# Fitting a helical minibinder to a mixed oily and charged surface

A surface that mixes oily and charged side chains poses an awkward chemical problem. A binder gains by shielding nonpolar groups from water, but pays for any polar group it buries without a partner. The site considered here, on NAD(P)H-dependent oxidoreductase subunit E from Bacteriovorax, was such a mixture, and the candidate was a 77-residue minibinder.

Target sequence: MSSHGVEKSHSQGAPFKFTAENLAKYEELLTRYDDVESALLPVLHLVQEQNRWLPTEAIEYVSELMKIPEIKIKEVISFYDMFYDVPVARNMVHVCTNITCSMFGGREIYQGLLKHFDTDYLTPTRDGRISLQKMECLGACEMAPCMRINNDYVGPVDLVAAIQKLEELP

Starting binder: GEELERLMQELLRLIARIRSGEGDAAEYREAERLARRIHQRLYFRGPPDDEAYERMQKRLWPAFKFLHKQRRIYENQ

Structure prediction before any mutation:
């Protein structure tokens, strides 16, 4: 039953296209790589910055733009945890659960946040405010236990402080 | 930084073992884990500038392609 490959992507119900600014960034980005395919990861990040997630329409656009088959793009998206092929909330919260952070309660913080906000891995809260994702390494082990809210690092935190911080998000 | 380079060197060591036919399923899965972790680090508190980022990405991409090509050999082990 379970699929091991990239079989489905979700539609947003509207076409995707880079803004003029992002198309310029894309073109400049390509000047820095030896071949188009090697730039796929940074291009997908640029798409996700604009769109928050990678629907079917975005994959189709990138495929046509870069001349890379859609199936290959889907394989990359499914392999790496930082690409979202489902809708996510406007605030992305990454909770570190690597060995260091887990020794200081990071996994318990993650589970407590899921319970408090009545949600699950990546699933947006009902108000569309927060998506929670556990990650092995945020690059901030000196702040353990830590989390990343959008682009801001917060740590060390306990569950109470984490809840307070997330309740403040617009 | 220095930890990101250490992760990359370990990934490349495992890839060399897999390419030579000496790797096993556990080493393959560890290589996949390292590739994902390096990507996360490039995105989170990554290299200090675009040139450093590009150097790491240019190493990561061929490693990913190789591991993807080898996936079928190890998928049921």
């Amino acid at each position: 039953m379970s699929s091991h490959g990239v079989e489905k992507s979700h539609s947003q119900g509207a076409p995707f296209k880079f803004t003029a600014e992002n198309l310029a960034k894309y073109e400049e980005l390509l000047t820095r790589y030896d071949d188009v395919e090697s730039a796929l990861l940074p291009v997908l990040h640029l798409v996700q910055e604009q769109n928050r997630w990678l629907p079917t329409e975005a994959i189709e656009y990138v495929s046509e733009l870069m001349k890379i088959p859609e199936i290959k793009i889907k394989e990359v998206i499914s392999f790496y945890d930082m690409f979202y092929d489902v809708p996510v909330a406007r605030n992305m919260v990454h909770v570190c659960t690597n060995i260091t952070c887990s020794m200081f309660g990071g996994r318990e913080i993650y589970q407590g946040l899921l319970k408090h906000f009545d949600t699950d891995y990546l699933t947006p809260t009902r108000d569309g405010r927060i998506s929670l994702q556990k990650m092995e390494c945020l690059g901030a082990c000196e702040m353990a236990p830590c989390m990343r809210i959008n682009n801001d690092y917060v740590g060390p935190v306990d569950l109470v402080a984490a809840i307070q911080k997330l309740e403040e998000l617009p | 930084g220095e930890e990101l380079e250490r992760l990359m060197q370990e990934l490349l060591r495992l890839i060399a073992r897999i390419r030579s036919g000496e790797g096993d399923a556990a080493e393959y899965r560890e290589a996949e884990r390292l590739a994902r972790r390096i990507h996360q680090r490039l995105y989170f508190r990554g290299p200090p500038d675009d040139e450093a980022y590009e150097r790491m990405q240019k190493r990561l991409w061929p490693a990913f392609k190789f591991l993807h090509k080898q996936r079928r050999i190890y998928e049921n082990q």

All structures and binding outcomes below came from computational prediction, and none was measured. The starting binder met the target with its second and third helices. Each round made one or more swaps in the best design so far, called the reference.

## Round 1

Two swaps were logged in helix 2, E to K at position 32 and H to I at position 39. Predicted affinity worsened sharply.

Binder K32 still lay against target F79, though with the opposite charge. Binder H39 had hydrogen-bonded to target H45 and nestled among Y80, M82 and F83, whereas isoleucine reached only Y80. A salt bridge from binder R33 to target E136 also disappeared. Losing the ring may have mattered, but the two swaps could not be judged separately.

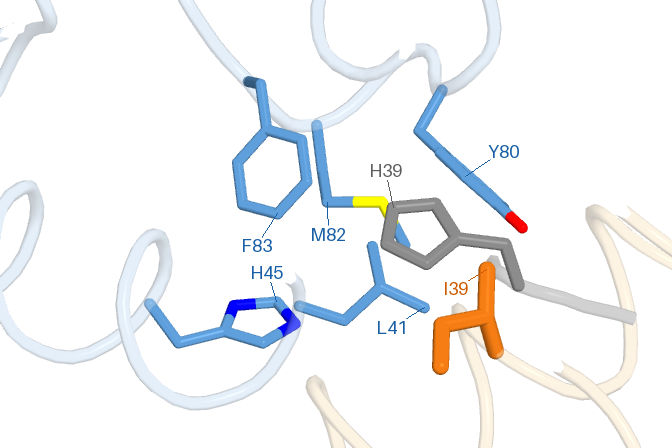
H to I at position 39, with the old side chain in gray, the new in orange, and target L41, H45, Y80, M82 and F83 in blue. Throughout, dashed lines are the polar contacts of just the one model drawn; the text follows the consensus of the predictions, so the two can differ.

## Round 2

As a result of swapping W to L at position 61, in helix 3, much predicted affinity was lost.

The tryptophan had spanned target E37, S38, L40, L41 and V76. Leucine retained only S38 and L41. Being hydrophobic was apparently not enough on a patch this broad.

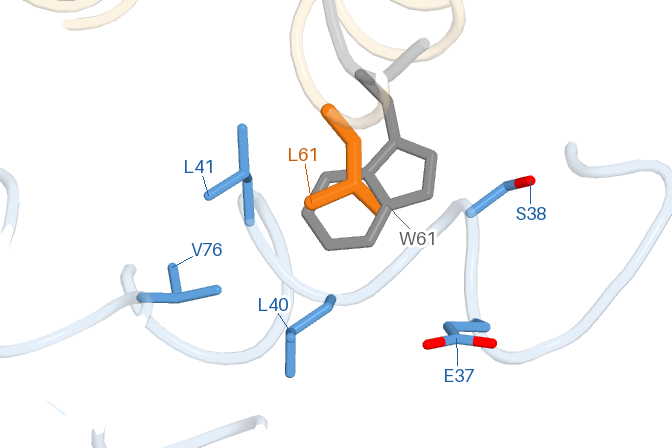
W to L at position 61, beside target E37, S38, L40, L41 and V76.

## Round 3

With E to D at position 32, the binder was predicted to bind much less tightly.

Aspartate kept the charge but, one methylene shorter, only grazed target F79, where glutamate had rested. Binder A35 and R36 lost their packing against that ring too. Despite new contacts elsewhere, the result suggested that reach helped helix 2 sit snugly around F79.

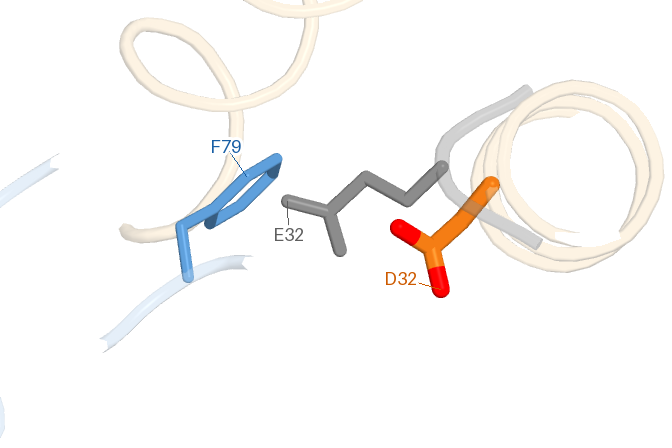
E to D at position 32, next to target F79.

## Round 4

The swap logged was W to H at position 61. Computed affinity worsened.

Histidine stayed with the polar target residues E37 and S38 but missed the nonpolar L40, L41 and V76. Like leucine, it covered only part of the patch, which pointed to a need for tryptophan's large double ring. The starting design remained the reference.

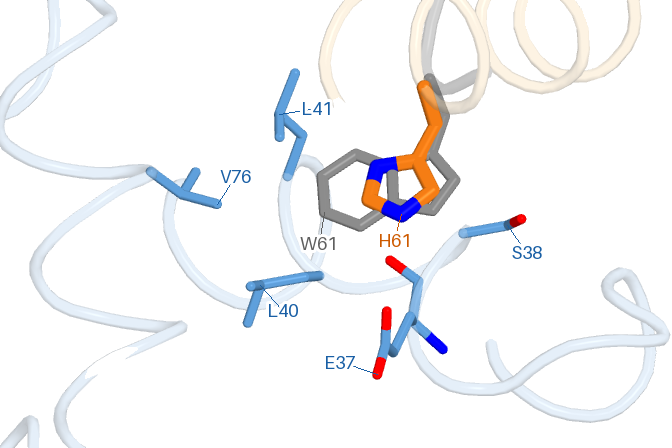
W to H at position 61, facing target E37, S38, L40, L41 and V76.

## Round 5

As a result of E to D at position 54, in helix 3, predicted affinity was gained.

Aspartate preserved the packing against target R32 and Y33 and the salt bridge to R32, and added a hydrogen bond to Y33. Binder D50 also came into contact with R32. The shorter side chain probably fitted this spot more comfortably. This design became the reference.

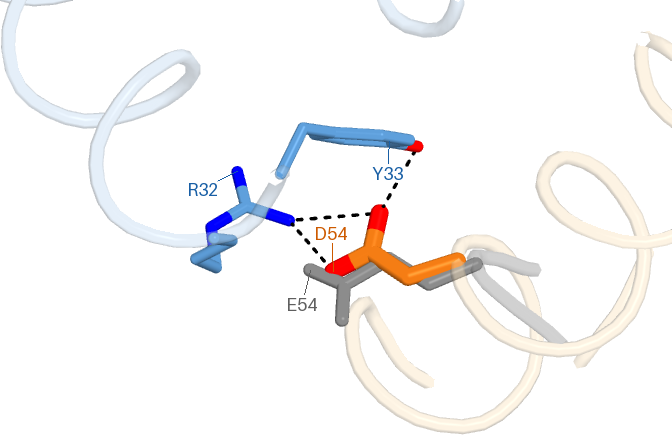
E to D at position 54, beside target R32 and Y33.

## Round 6

With R to L at position 45 and Q to Y at position 57, the modelled binder appeared to bind more tightly.

In helix 2, leucine gave up all of arginine's contacts with target A140, E142 and Y153. In helix 3, tyrosine lay against target Y33, L41 and P42 as glutamine had, but without the hydrogen bond to the S38 backbone. Other hydrogen bonds shifted: binder Y43 gained one to target Q48, while binder H39 lost its bond to target H45. An aromatic ring plausibly suited the largely nonpolar patch at 57, though neither swap was tested alone. Both were carried forward.

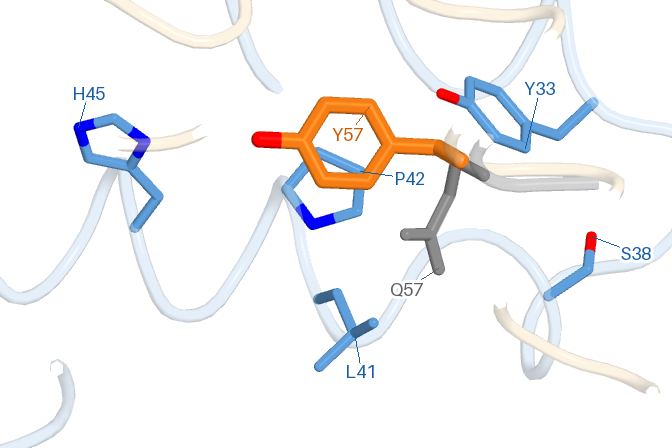
Q to Y at position 57, among target Y33, S38, L41, P42 and H45.

## Round 7

This round logged R to Y at position 33, in helix 2. Predicted affinity was maintained.

Arginine's packing and salt bridge with target E136 gave way to a hydrogen bond from tyrosine. A new salt bridge between binder R37 and target D81 may have compensated. A tie did not displace the reference.

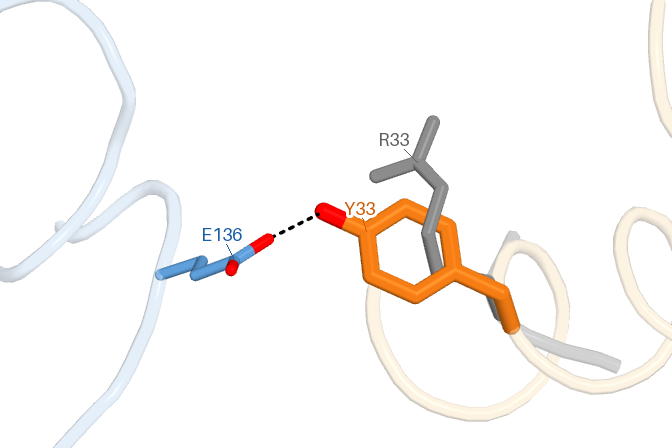
R to Y at binder position 33, near target E136.

## Round 8

As a result of E to V at position 3, computed affinity was neither gained nor lost.

This position lay in helix 1, where neither side chain made lasting contact with the target, which probably explained the indifference. The swap was not kept.

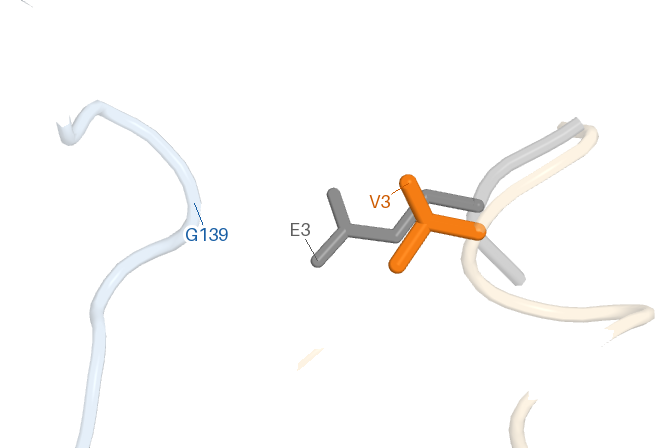
E to V at position 3, shown with target G139.

## Round 9

With E to F at position 32 and K to L at position 58, the binder was expected to bind less tightly.

Phenylalanine still touched target F79, but binder R36 lost its hydrogen bond to that residue's backbone. In helix 3, leucine kept lysine's contact with target Y33 but could not donate its hydrogen bond to the target R32 backbone. Either polar loss could have contributed, and both swaps were dropped.

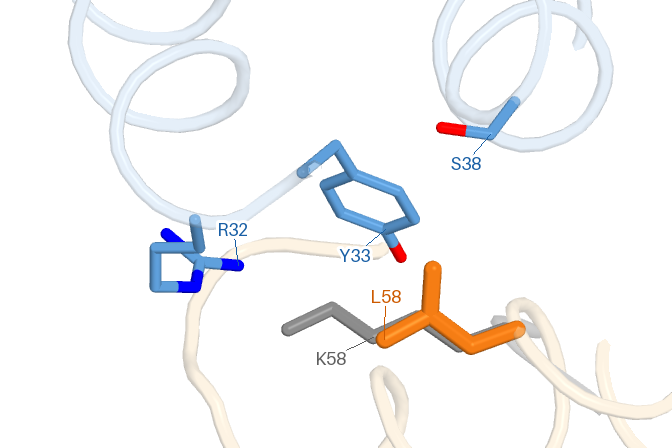
K to L at position 58, beside target R32, Y33 and S38.

## Round 10

Logged together in helix 2 were H to F at position 39 and F to W at position 44. Modelled affinity held steady.

Binder F39 reproduced histidine's contacts with target L41, Y80, M82 and F83. Binder W44 likewise kept target M82, H94, M135, L138 and R148. Both sites seemed to accept one aromatic ring for another, and the reference stood.

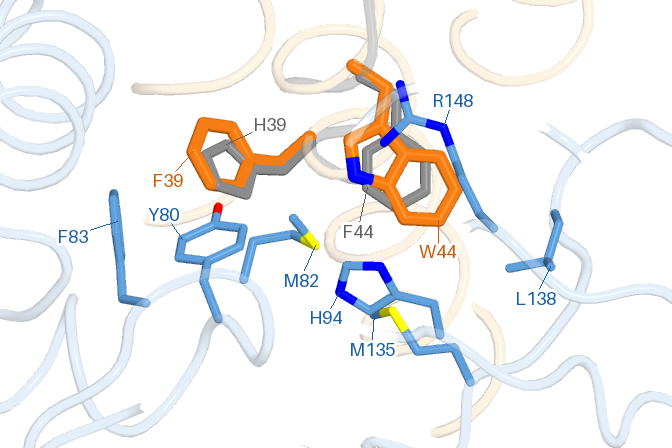
H to F at position 39 and F to W at position 44, with target Y80, M82, F83, H94, M135, L138 and R148.

## Round 11

Swapping D to Y at position 49 brought neither gain nor loss in predicted affinity.

From the loop between helices 2 and 3, aspartate had merely brushed target K25 and R32. Tyrosine settled against K25 and L46. The contacts did not explain why this added packing earned nothing, and the swap was set aside.

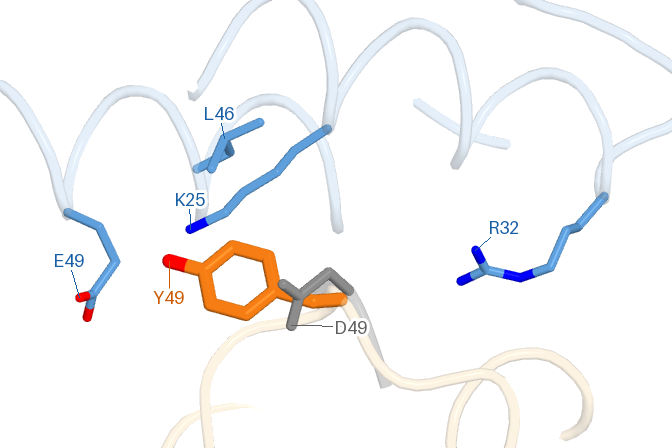
D to Y at position 49, near target K25, R32, L46 and E49.

## Round 12

With Y to L at position 43 and F to M at position 44, the binder appeared in the prediction to hold the target less tightly.

Leucine kept target H45 and M82 but lost F83 and the hydrogen bond to Q48. Methionine kept target M82 and R148 but lost H94, M135 and L138. Together, these nonaromatic side chains probably left helix 2 covering too little surface. Neither was retained.

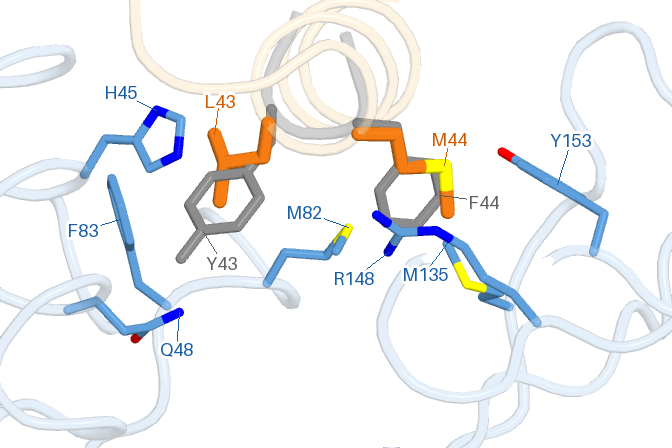
Y to L at position 43 and F to M at position 44, with target H45, Q48, M82, F83, M135, R148 and Y153.

## Round 13

Two helix 3 swaps were logged, Y to E at position 57 and R to F at position 71. Predicted affinity worsened greatly.

Glutamate kept only target L41, losing Y33 and P42. Binder R71 had scarcely reached target E75, and phenylalanine there found no stable partner. Replacing a packed ring with a charge beside nonpolar residues seemed the likelier cause, though the pairing left that unproven. The reference was unchanged.

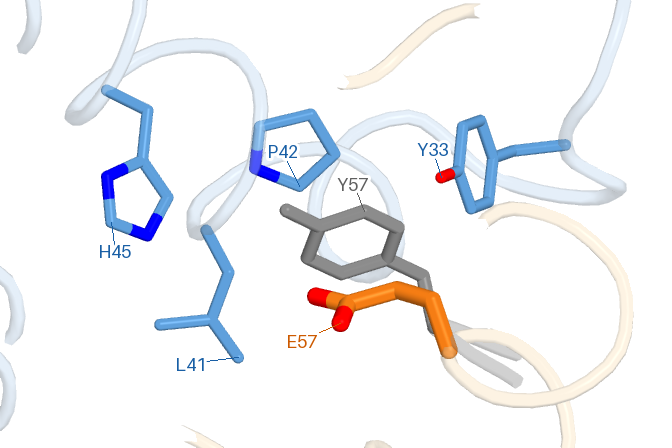
Y to E at position 57, facing target Y33, L41, P42 and H45.

## Round 14

As a result of A to V at position 35 and F to Y at position 64, expected affinity neither rose nor fell.

In helix 2, valine added target Y80 to alanine's contact with F79. In helix 3, tyrosine met target V76, F79 and Y80 just as phenylalanine had. The region apparently had room for modest additions, but neither was adopted.

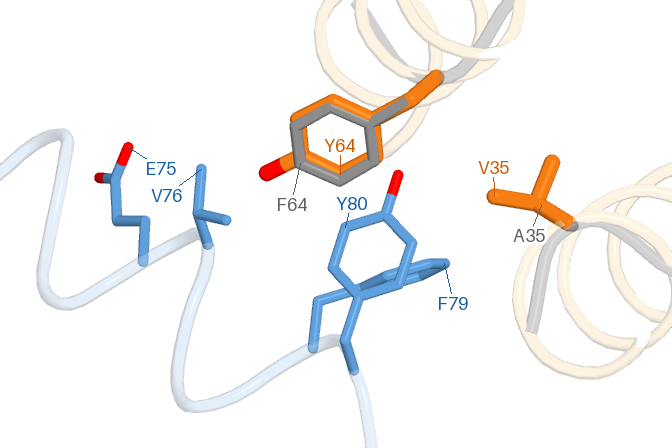
A to V at position 35 and F to Y at position 64, around target E75, V76, F79 and Y80.

## Round 15

With D to V at position 54, the binder was predicted to bind about as tightly.

Valine stayed against target R32 and Y33 without aspartate's salt bridge or hydrogen bond, while binder K58 gained a salt bridge to target D34. Read alongside round 5, this suggested that compactness mattered more than charge here, although the new bridge may have masked a loss. The reference kept D54.

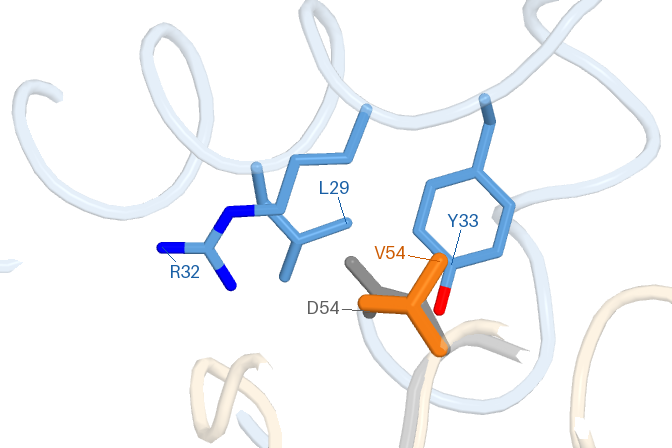
D to V at position 54, beside target L29, R32 and Y33.

## Round 16

The swap logged was K to R at position 65, in helix 3. Computed affinity was maintained.

Lysine had formed a salt bridge with target E37. Arginine instead lay against target K72, bringing like charges together. The bridge was therefore probably worth little, as is common when water competes for charged groups. Lysine stayed.

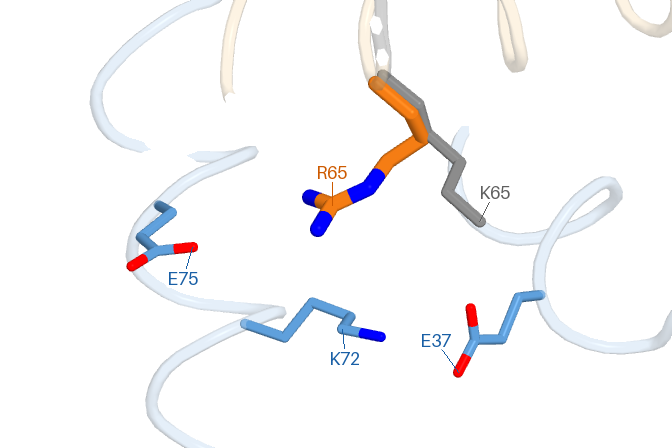
K to R at position 65, near target E37, K72 and E75.

## Round 17

As a result of H to L at position 39, a great deal of predicted affinity was lost.

Leucine kept target L41 and Y80, and even added F79 and a backbone hydrogen bond to Y80, but it lost M82 and F83. Isoleucine had lost the same pair in round 1, whereas phenylalanine had kept it in round 10. A flat ring thus seemed necessary to reach them. The swap was discarded.

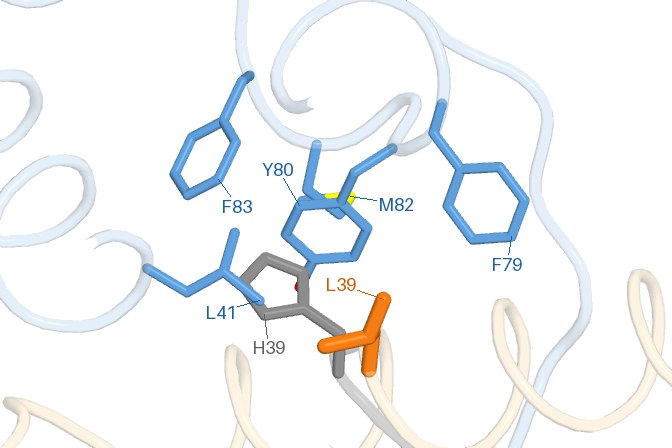
H to L at position 39, among target L41, F79, Y80, M82 and F83.

## The resulting design

The best design was the reference from round 6, carrying R to L at position 45, E to D at position 54 and Q to Y at position 57. It was predicted to bind better than the start, and its interface was modelled with confidence.

Final binder: GEELERLMQELLRLIARIRSGEGDAAEYREAERLARRIHQRLYFLGPPDDEAYDRMYKRLWPAFKFLHKQRRIYENQ

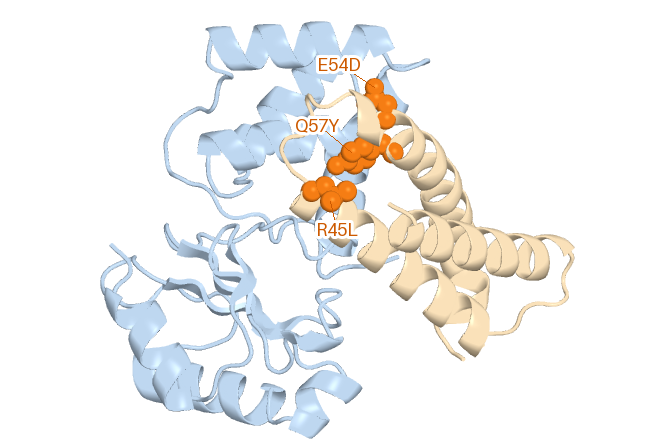
The whole final complex, with the target in pale blue, the binder in pale orange and the side chains that differ from the start as orange spheres.

## What this target wanted from a binder

The predictions favored aromatic rings along both contacting helices. On helix 2, they favored a ring at 39 that reached target M82 and F83 and, judging from paired swaps, rings at 43 and 44. On helix 3, they favored tryptophan at 61 across target L40, L41 and V76, and probably tyrosine at 57 against target Y33 and P42.

Preferred length depended on the site: glutamate at binder position 32 to reach target F79, but a compact residue at 54, either aspartate or valine. Individual salt bridges from binder positions 33, 54 and 65 looked replaceable, and extra bulk at 35 or 49 brought no evident benefit.

The predictions argued most directly against shrinking binder W61, shortening E32 or placing a branched aliphatic side chain at 39. Paired swaps also cautioned against a negative charge at 57 and against losing the hydrogen bonds from binder R36 and K58 to the target backbone.